# Editing a nanobody against a pyridoxamine 5'-phosphate oxidase family protein

The target, a pyridoxamine 5'-phosphate oxidase family protein from Acidimicrobiia: MSKAVDLDQLATVIGEFPFAFLVSVAEDASPHVLSVLPRFESGTLVVDGVGRHTQANVGASGRATLVWPPTDPADFSLIVDGAATCVGSTLRIEPTSGIYHRPAVDADGTRTGSDCAPISSPTP

The starting nanobody, numbered sequentially along its chain: DVQLVESGGGLVQPGGSLRLSCAASGRTNLRPTMGWFRQAPGKAREFVVAINFQGNTYDAVSLEGRFTISRDNAKNTVYLQINSLRPEDTAVYYCASRTRPSPEDLDSEDAYDYWGQGTLVTVSS

This is the structural model for those sequences.
Amino acid sequence: MSKAVDLDQLATVIGEFPFAFLVSVAEDASPHVLSVLPRFESGTLVVDGVGRHTQANVGASGRATLVWPPTDPADFSLIVDGAATCVGSTLRIEPTSGIYHRPAVDADGTRTGSDCAPISSPTP
Amino acid sequence: DVQLVESGGGLVQPGGSLRLSCAASGRTNLRPTMGWFRQAPGKAREFVVAINFQGNTYDAVSLEGRFTISRDNAKNTVYLQINSLRPEDTAVYYCASRTRPSPEDLDSEDAYDYWGQGTLVTVSS
Repeated sequence: MSKAVDLDQLATVIGEFPFAFLVSVAEDASPHVLSVLPRFESGTLVVDGVGRHTQANVGASGRATLVWPPTDPADFSLIVDGAATCVGSTLRIEPTSGIYHRPAVDADGTRTGSDCAPISSPTP
Repeated sequence: DVQLVESGGGLVQPGGSLRLSCAASGRTNLRPTMGWFRQAPGKAREFVVAINFQGNTYDAVSLEGRFTISRDNAKNTVYLQINSLRPEDTAVYYCASRTRPSPEDLDSEDAYDYWGQGTLVTVSS
């Protein structure tokens, strides 16, 4: 499931979360996950001070994912995938897709699966 | 439970300026994204501008920067500065609060879970 991402709304909505997890994947499919404080700059998500494993993974794959978890577990997480590059220890991610996700529950509050919705955007 | 009260509306001349206020009370520890909407007579309510707790803004493209939102988090108050007022700006202006992450567009009424009662702005000749 993918949808065009409105970069102006993305800058505003990521500010509703206290931090994100950064995910990169090595050539052997091993995930590397960090807590990060991404910022938004000119249509691009930026993570400063990434270490060698992230630099190597992004150098090989050209991809990274950010996951913003909610403060309340019943609320949505925001997940953004993108084309990624590192210059030194600065990681830049151009969003290519994003979704809101939360665990689904039935009317009685029992877990049943997941709710997924794409980030809405205005028509370009 | 959040209560929002708009103020500052009134009758103004074209070309003038007006500052609306929206005071929040009740559960004020939520750090919400706040928005302004307006409804002109006979029209649907339309999005004007939003601001998150950190001050990042999202504006309606059609309003060409004449509307500036700001906030004073110590007072739990947001403001809407309206400049170069035109007769078509005549509307009831509503403050809205978005207290939880959700997939709804920021320009959709459905993104906001609390609403004020509105303040009337009339622009006359």

All structures and binding outcomes here come from computer prediction, not lab measurement.

## CDR2 and the target's N-terminal stretch

Were the binder to carry N to S at position 52 and N to G at position 56, how would it fare against the starting design?

Prediction: Likely on par. In CDR2, the shorter S52 still rests against target T12 but loses asparagine's hydrogen bond to its backbone. Position 56 only grazes the target either way. New contacts from binder R31 to target G15 and P18 may compensate. Neither edit is kept.

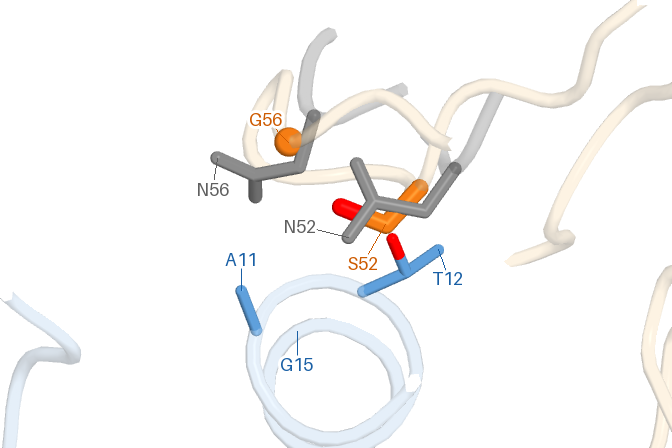
N to S at position 52 and N to G at position 56 near target A11, T12 and G15, with old side chains gray, new ones orange and target residues blue. These views use one predicted model apiece and draw its polar contacts as dashes; a bond that most other predictions lack is treated as absent in the text.

How does a design with Y to L at position 58 and D to K at position 105 compare with the starting design?

Prediction: It binds better. L58 gives up tyrosine's hydrogen bonds to target D6 and Q9 but still leans on Q9. In CDR3, K105 trades a contact with target S120 for a salt bridge to D6. A positive charge plausibly suits this acidic patch, though neither edit is tested alone. Both carry forward in the best design so far.

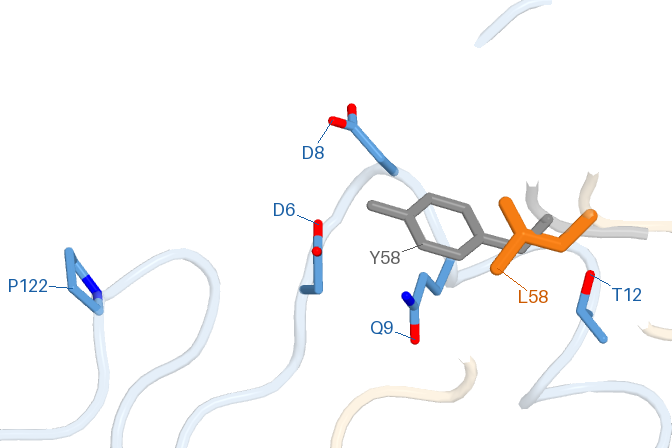
Y to L at position 58, beside target D6, D8, Q9 and T12.

## CDR3 and the neighboring loops

Do P to L at position 101, S to M at position 102, P to A at position 103 and L to I at position 106 improve on the best design so far?

Prediction: No, binding is far weaker, and the binder cannot be placed reliably. Before the edits, P101 meets target F17 and D75, P103 meets K3, F76 and Y100, and L106 covers Q9, T12 and V13. The backbone of binder S102 hydrogen-bonds to target Y100. Removing both prolines may loosen the loop that presents these contacts.

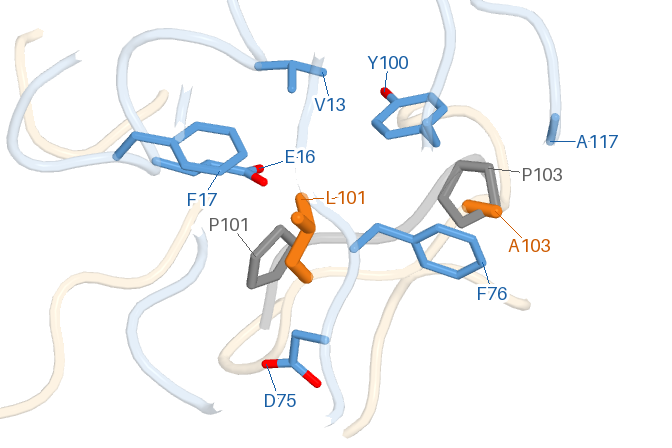
P to L at position 101 and P to A at position 103, near target F17, D75, F76 and Y100.

How would the binder fare with R to I at position 31, N to D at position 52, N to G at position 56 and K to P at position 105?

Prediction: Likely far worse than the best design so far. P105 only brushes target Q9, and the D6 salt bridge disappears. D52 touches target T12 and G15 but loses the backbone hydrogen bond, while positions 31 and 56 remain peripheral. The lost charge pair is a plausible cause, and new contacts around target E16 and F17 do not rescue the design.

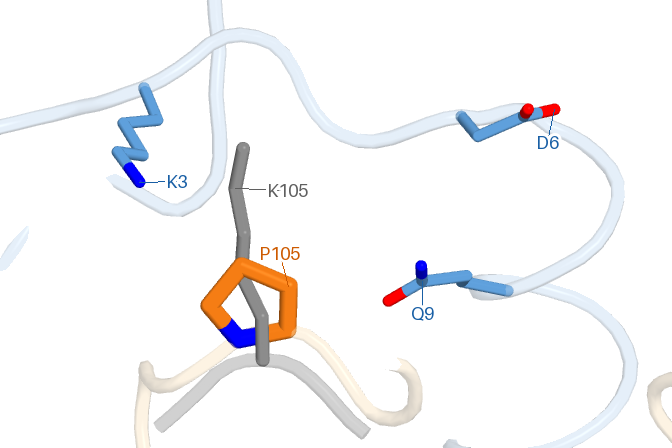
K to P at position 105, near target K3, D6 and Q9.

How does a design with P to V at position 32 and F to M at position 53 compare with the best design so far?

Prediction: It is a close match. In CDR1, V32 gains a contact with target E16, while position 53 stays unengaged. Binder P101 slips away from target D75, so small gains and losses may cancel. The edits are set aside.

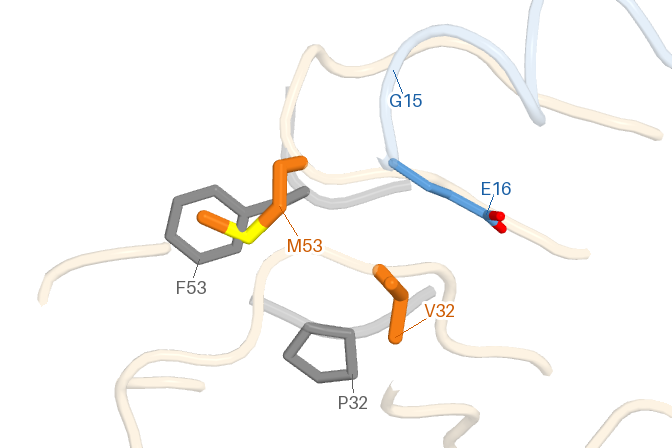
P to V at position 32 and F to M at position 53, near target G15 and E16.

Do N to D at position 56, L to Q at position 58, R to G at position 98 and D to E at position 107 beat the best design so far?

Prediction: No, they fall far behind, with no dependable bound arrangement. Binder R98 had formed a salt bridge with target E16, which glycine cannot supply. L58 had rested on target Q9, while N56 and D107 made only glancing contact. Losing the arginine is a reasonable suspect among the four.

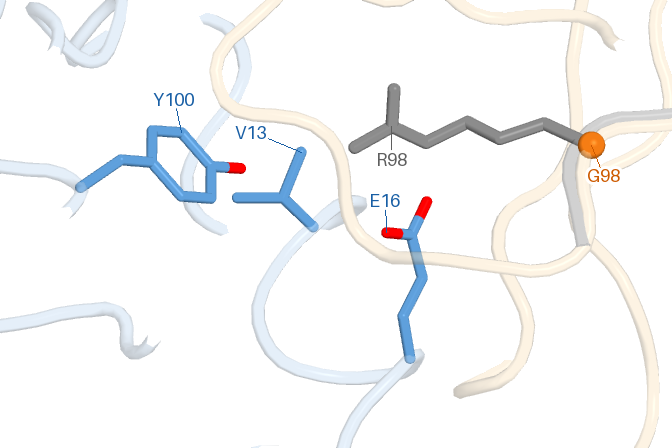
R to G at position 98, overlaid on the earlier design's pose near target V13, E16 and Y100.

What would R to D at position 98, P to D at position 101, S to A at position 102 and L to I at position 106 do to binding?

Prediction: Likely leave it far below the best design so far. No trustworthy complex emerges. On the earlier pose, D98 would face target E16 and D101 would lie by D75, suggesting charge repulsion. The edits at 102 and 106 could also disturb backbone hydrogen bonds to target Y100 and Q9.

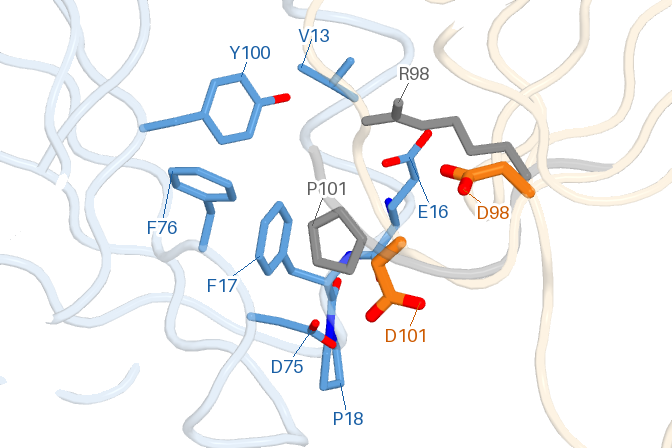
R to D at position 98 and P to D at position 101, overlaid on the earlier design's pose near target E16, F17 and D75.

## CDR1 and CDR2 around target G15 and E16

How does a design with L to S at position 30 and P to V at position 32 compare with the best design so far?

Prediction: It binds about as well. Position 30 has no lasting contact either way, and V32 just skims target E16. Binder R31 reaches target P18, while Q54 loses its hydrogen bond to target G15 and two CDR3 contacts fade. The interface appears to tolerate this reshuffling, but the edits are not kept.

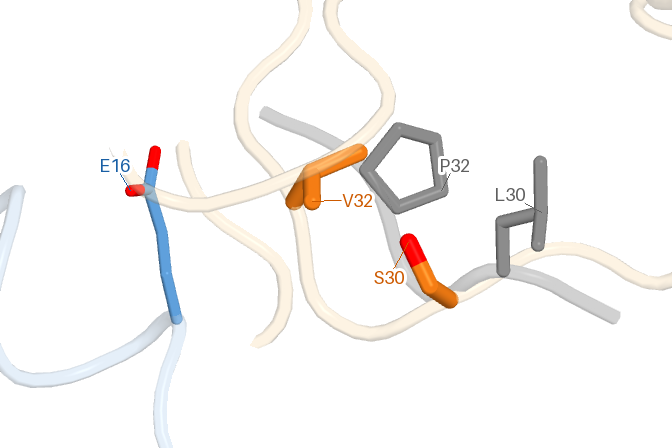
L to S at position 30 and P to V at position 32, with target E16.

Do Q to H at position 54, R to G at position 100, S to W at position 102 and L to I at position 106 outperform the best design so far?

Prediction: No, they do far worse, and the binder's position becomes uncertain. Binder Q54 had hydrogen-bonded to the backbone of target G15, and binder R100 had paired with target D75. Glycine removes that charge, and a bulky tryptophan may crowd the loop, though the effects cannot be separated.

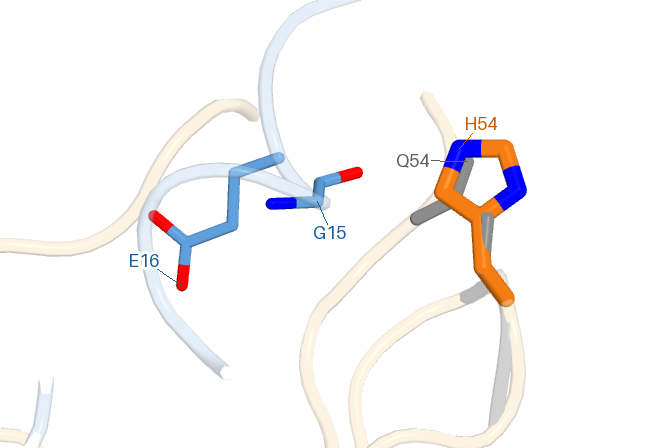
Q to H at position 54, overlaid on the earlier design's pose near target G15 and E16.

## CDR3 against target D75, F76 and Y100

How would the binder fare with R to Q at position 98, S to Y at position 102, P to N at position 103 and L to F at position 106?

Prediction: Likely far worse than the best design so far, with no convincing placement. Neutral glutamine cannot form a salt bridge with target E16, and polar asparagine seems a poor substitute for proline against target F76 and Y100. The larger rings at 102 and 106 may also fit badly.

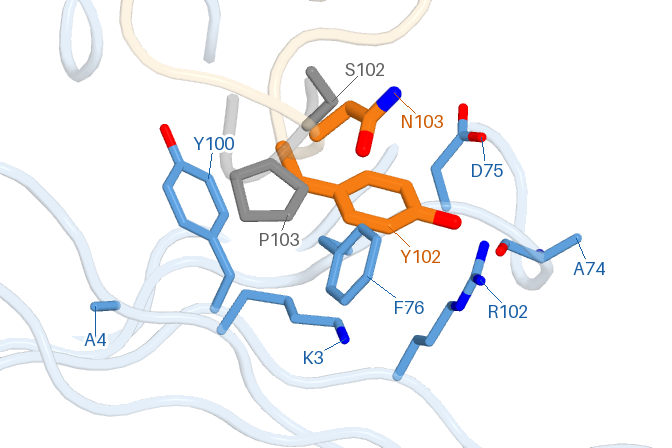
S to Y at position 102 and P to N at position 103, overlaid on the earlier design's pose near target D75, F76 and Y100.

How does a design with R to Y at position 100 and S to Y at position 102 compare with the best design so far?

Prediction: It falls far short. The binder's new Y100 only grazes target D75, without a salt bridge, and Y102 loses the backbone hydrogen bond to target Y100. Binder Q54 also drops its hydrogen bond to target G15. Aromatic bulk apparently cannot replace these polar links.

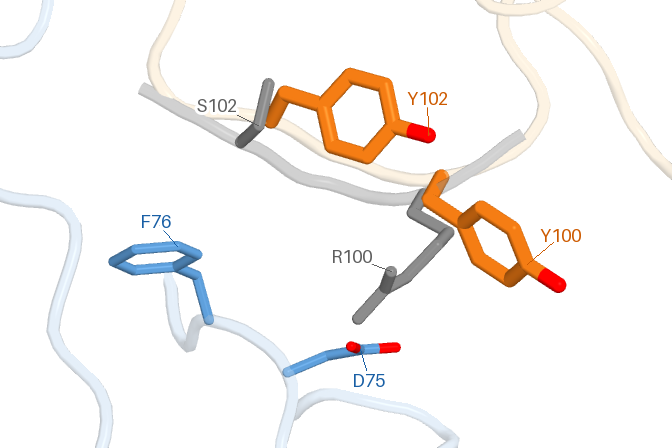
R to Y at position 100 and S to Y at position 102, beside target D75 and F76.

Do Q to H at position 54, N to F at position 56, R to K at position 100 and P to Y at position 103 improve on the best design so far?

Prediction: No, binding is weaker. H54 loses the hydrogen bond to target G15, and K100 touches target D75 without a salt bridge. Y103 keeps proline's partners, and F56 gains contact with target A11 and F40. Lysine retains the charge, so arginine's reach and broad, flat tip may matter too.

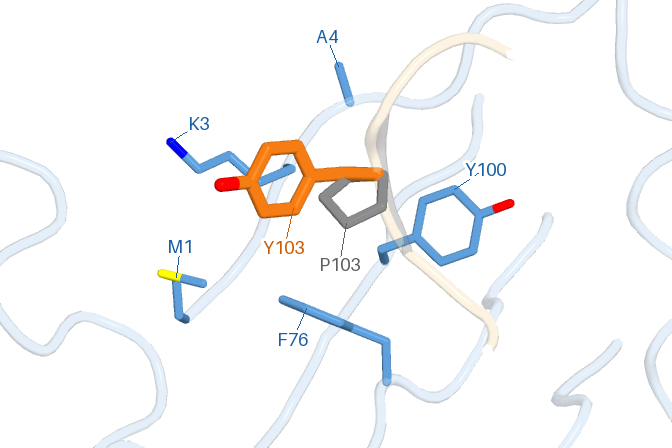
P to Y at position 103, near target K3, F76 and Y100.

Were the binder to carry T to A at position 57 and P to L at position 101, how would it fare?

Prediction: Likely far worse than the best design so far. Position 57 brushes target T12 either way. L101 keeps target F17 and exchanges D75 for F76 and Y100. These contacts do not explain so large a drop, though proline's rigidity may matter.

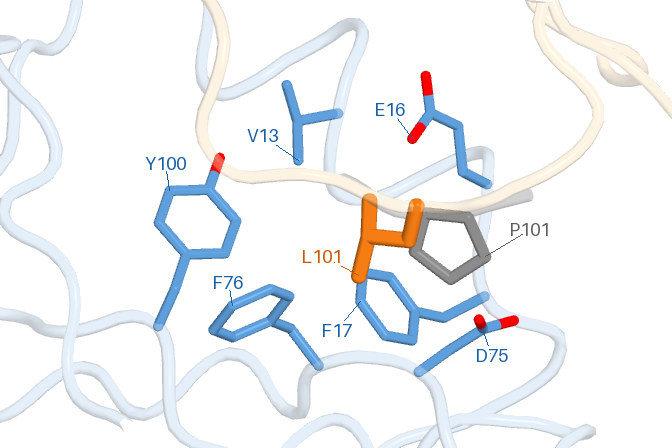
P to L at position 101, among target F17, D75, F76 and Y100.

## Across the binding face

How does a design with N to H at position 56, L to H at position 58, P to W at position 103 and K to N at position 105 compare with the best design so far?

Prediction: It trails by a wide margin, and its docking is unreliable. N105 lacks the charge that paired with target D6, and W103 may be too large for proline's spot by target F76 and Y100. The histidines, at positions formerly near target Q9, A11 and T12, could also contribute.

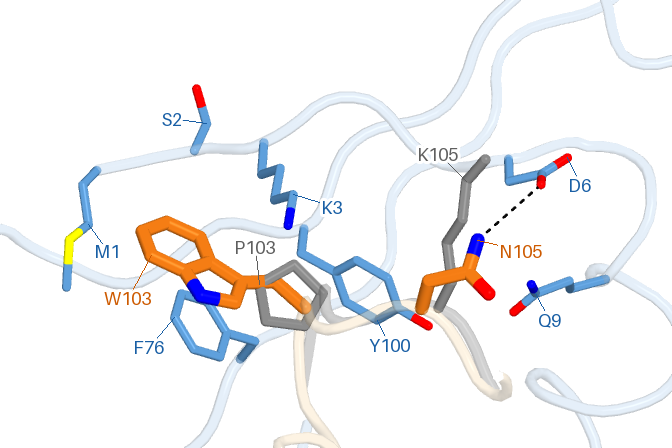
P to W at position 103 and K to N at position 105, near target K3, D6, Q9, F76 and Y100.

Do P to V at position 32, N to S at position 52, F to M at position 53 and D to A at position 110 outperform the best design so far?

Prediction: Yes, they do. V32 meets target E16, and S52 gives up a hydrogen bond but nestles against T12 and G15. M53 skims G15, and position 110 stays out of contact. Binder Q54 now bonds backbone to backbone with target G15, and binder N56 hydrogen-bonds to the backbone of A11, suggesting a snugger CDR2.

The first three edits appeared earlier in designs with no predicted gain, so the benefit may come from combining them or from shedding D110's negative charge. All four carry forward.

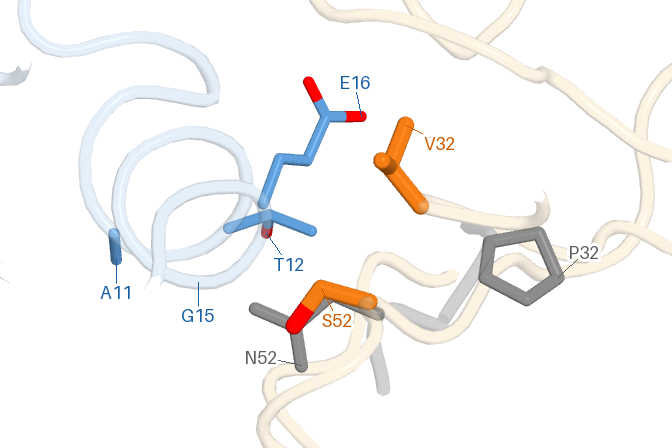
P to V at position 32 and N to S at position 52, beside target A11, T12, G15 and E16.

How would the binder fare with L to F at position 58, R to S at position 98, R to K at position 100 and K to R at position 105?

Prediction: Likely far worse than the best design so far. F58 extends its contact from target T12 to D8 and Q9, and R105 forms salt bridges with both D6 and D8. But S98 lets go of target E16, and K100 hardly reaches D75. Losing those salt bridges probably outweighs the gains.

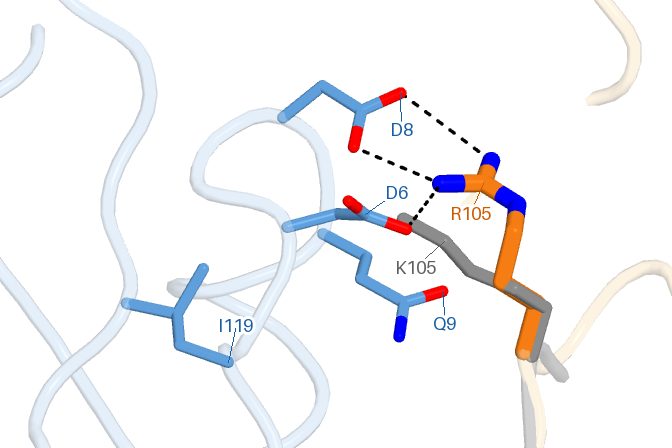
K to R at position 105, near target D6, D8 and Q9.

## What this target wants from a binder

The best design overall, predicted to bind far better than the start through a confidently modelled interface, carries V32, S52, M53, L58, K105 and A110: DVQLVESGGGLVQPGGSLRLSCAASGRTNLRVTMGWFRQAPGKAREFVVAISMQGNTLDAVSLEGRFTISRDNAKNTVYLQINSLRPEDTAVYYCASRTRPSPEKLDSEAAYDYWGQGTLVTVSS

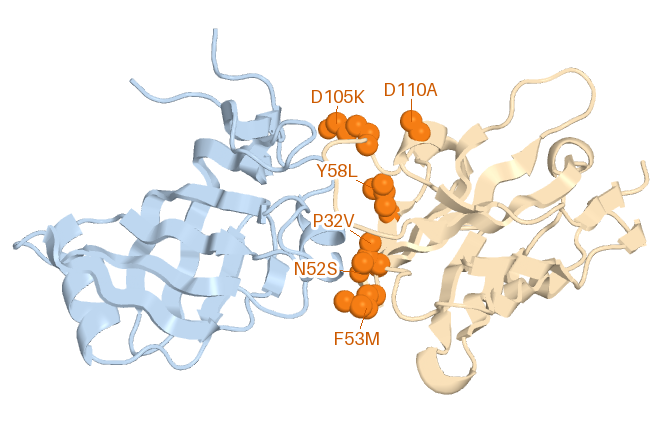
The final complex, with the target pale blue, the binder pale orange and side chains that differ from the start as orange spheres.

The predictions favor positive CDR3 side chains facing acidic target residues: R98 for E16, R100 for D75 and K105 for D6. Between them, they favor keeping binder P101 against target F17, a small S102, P103 against target F76, Y100 and A117, and a hydrophobic L106 over target Q9, T12 and V13.

Along the target's helix, the favored binder has a compact S52 and a nonpolar L58 at T12, with Q54 and N56 hydrogen-bonding to the backbone of G15 and A11. Binder V32 and the hydrogen-bonding T33 meet target E16.

Because edits came in groups, these preferences are inferences. The predictions argue against replacing R98 or R100 (the latter even with lysine), removing the charge at 105, swapping the CDR3 prolines or adding bulk at 102. Extra contacts elsewhere never make up for such edits in these designs.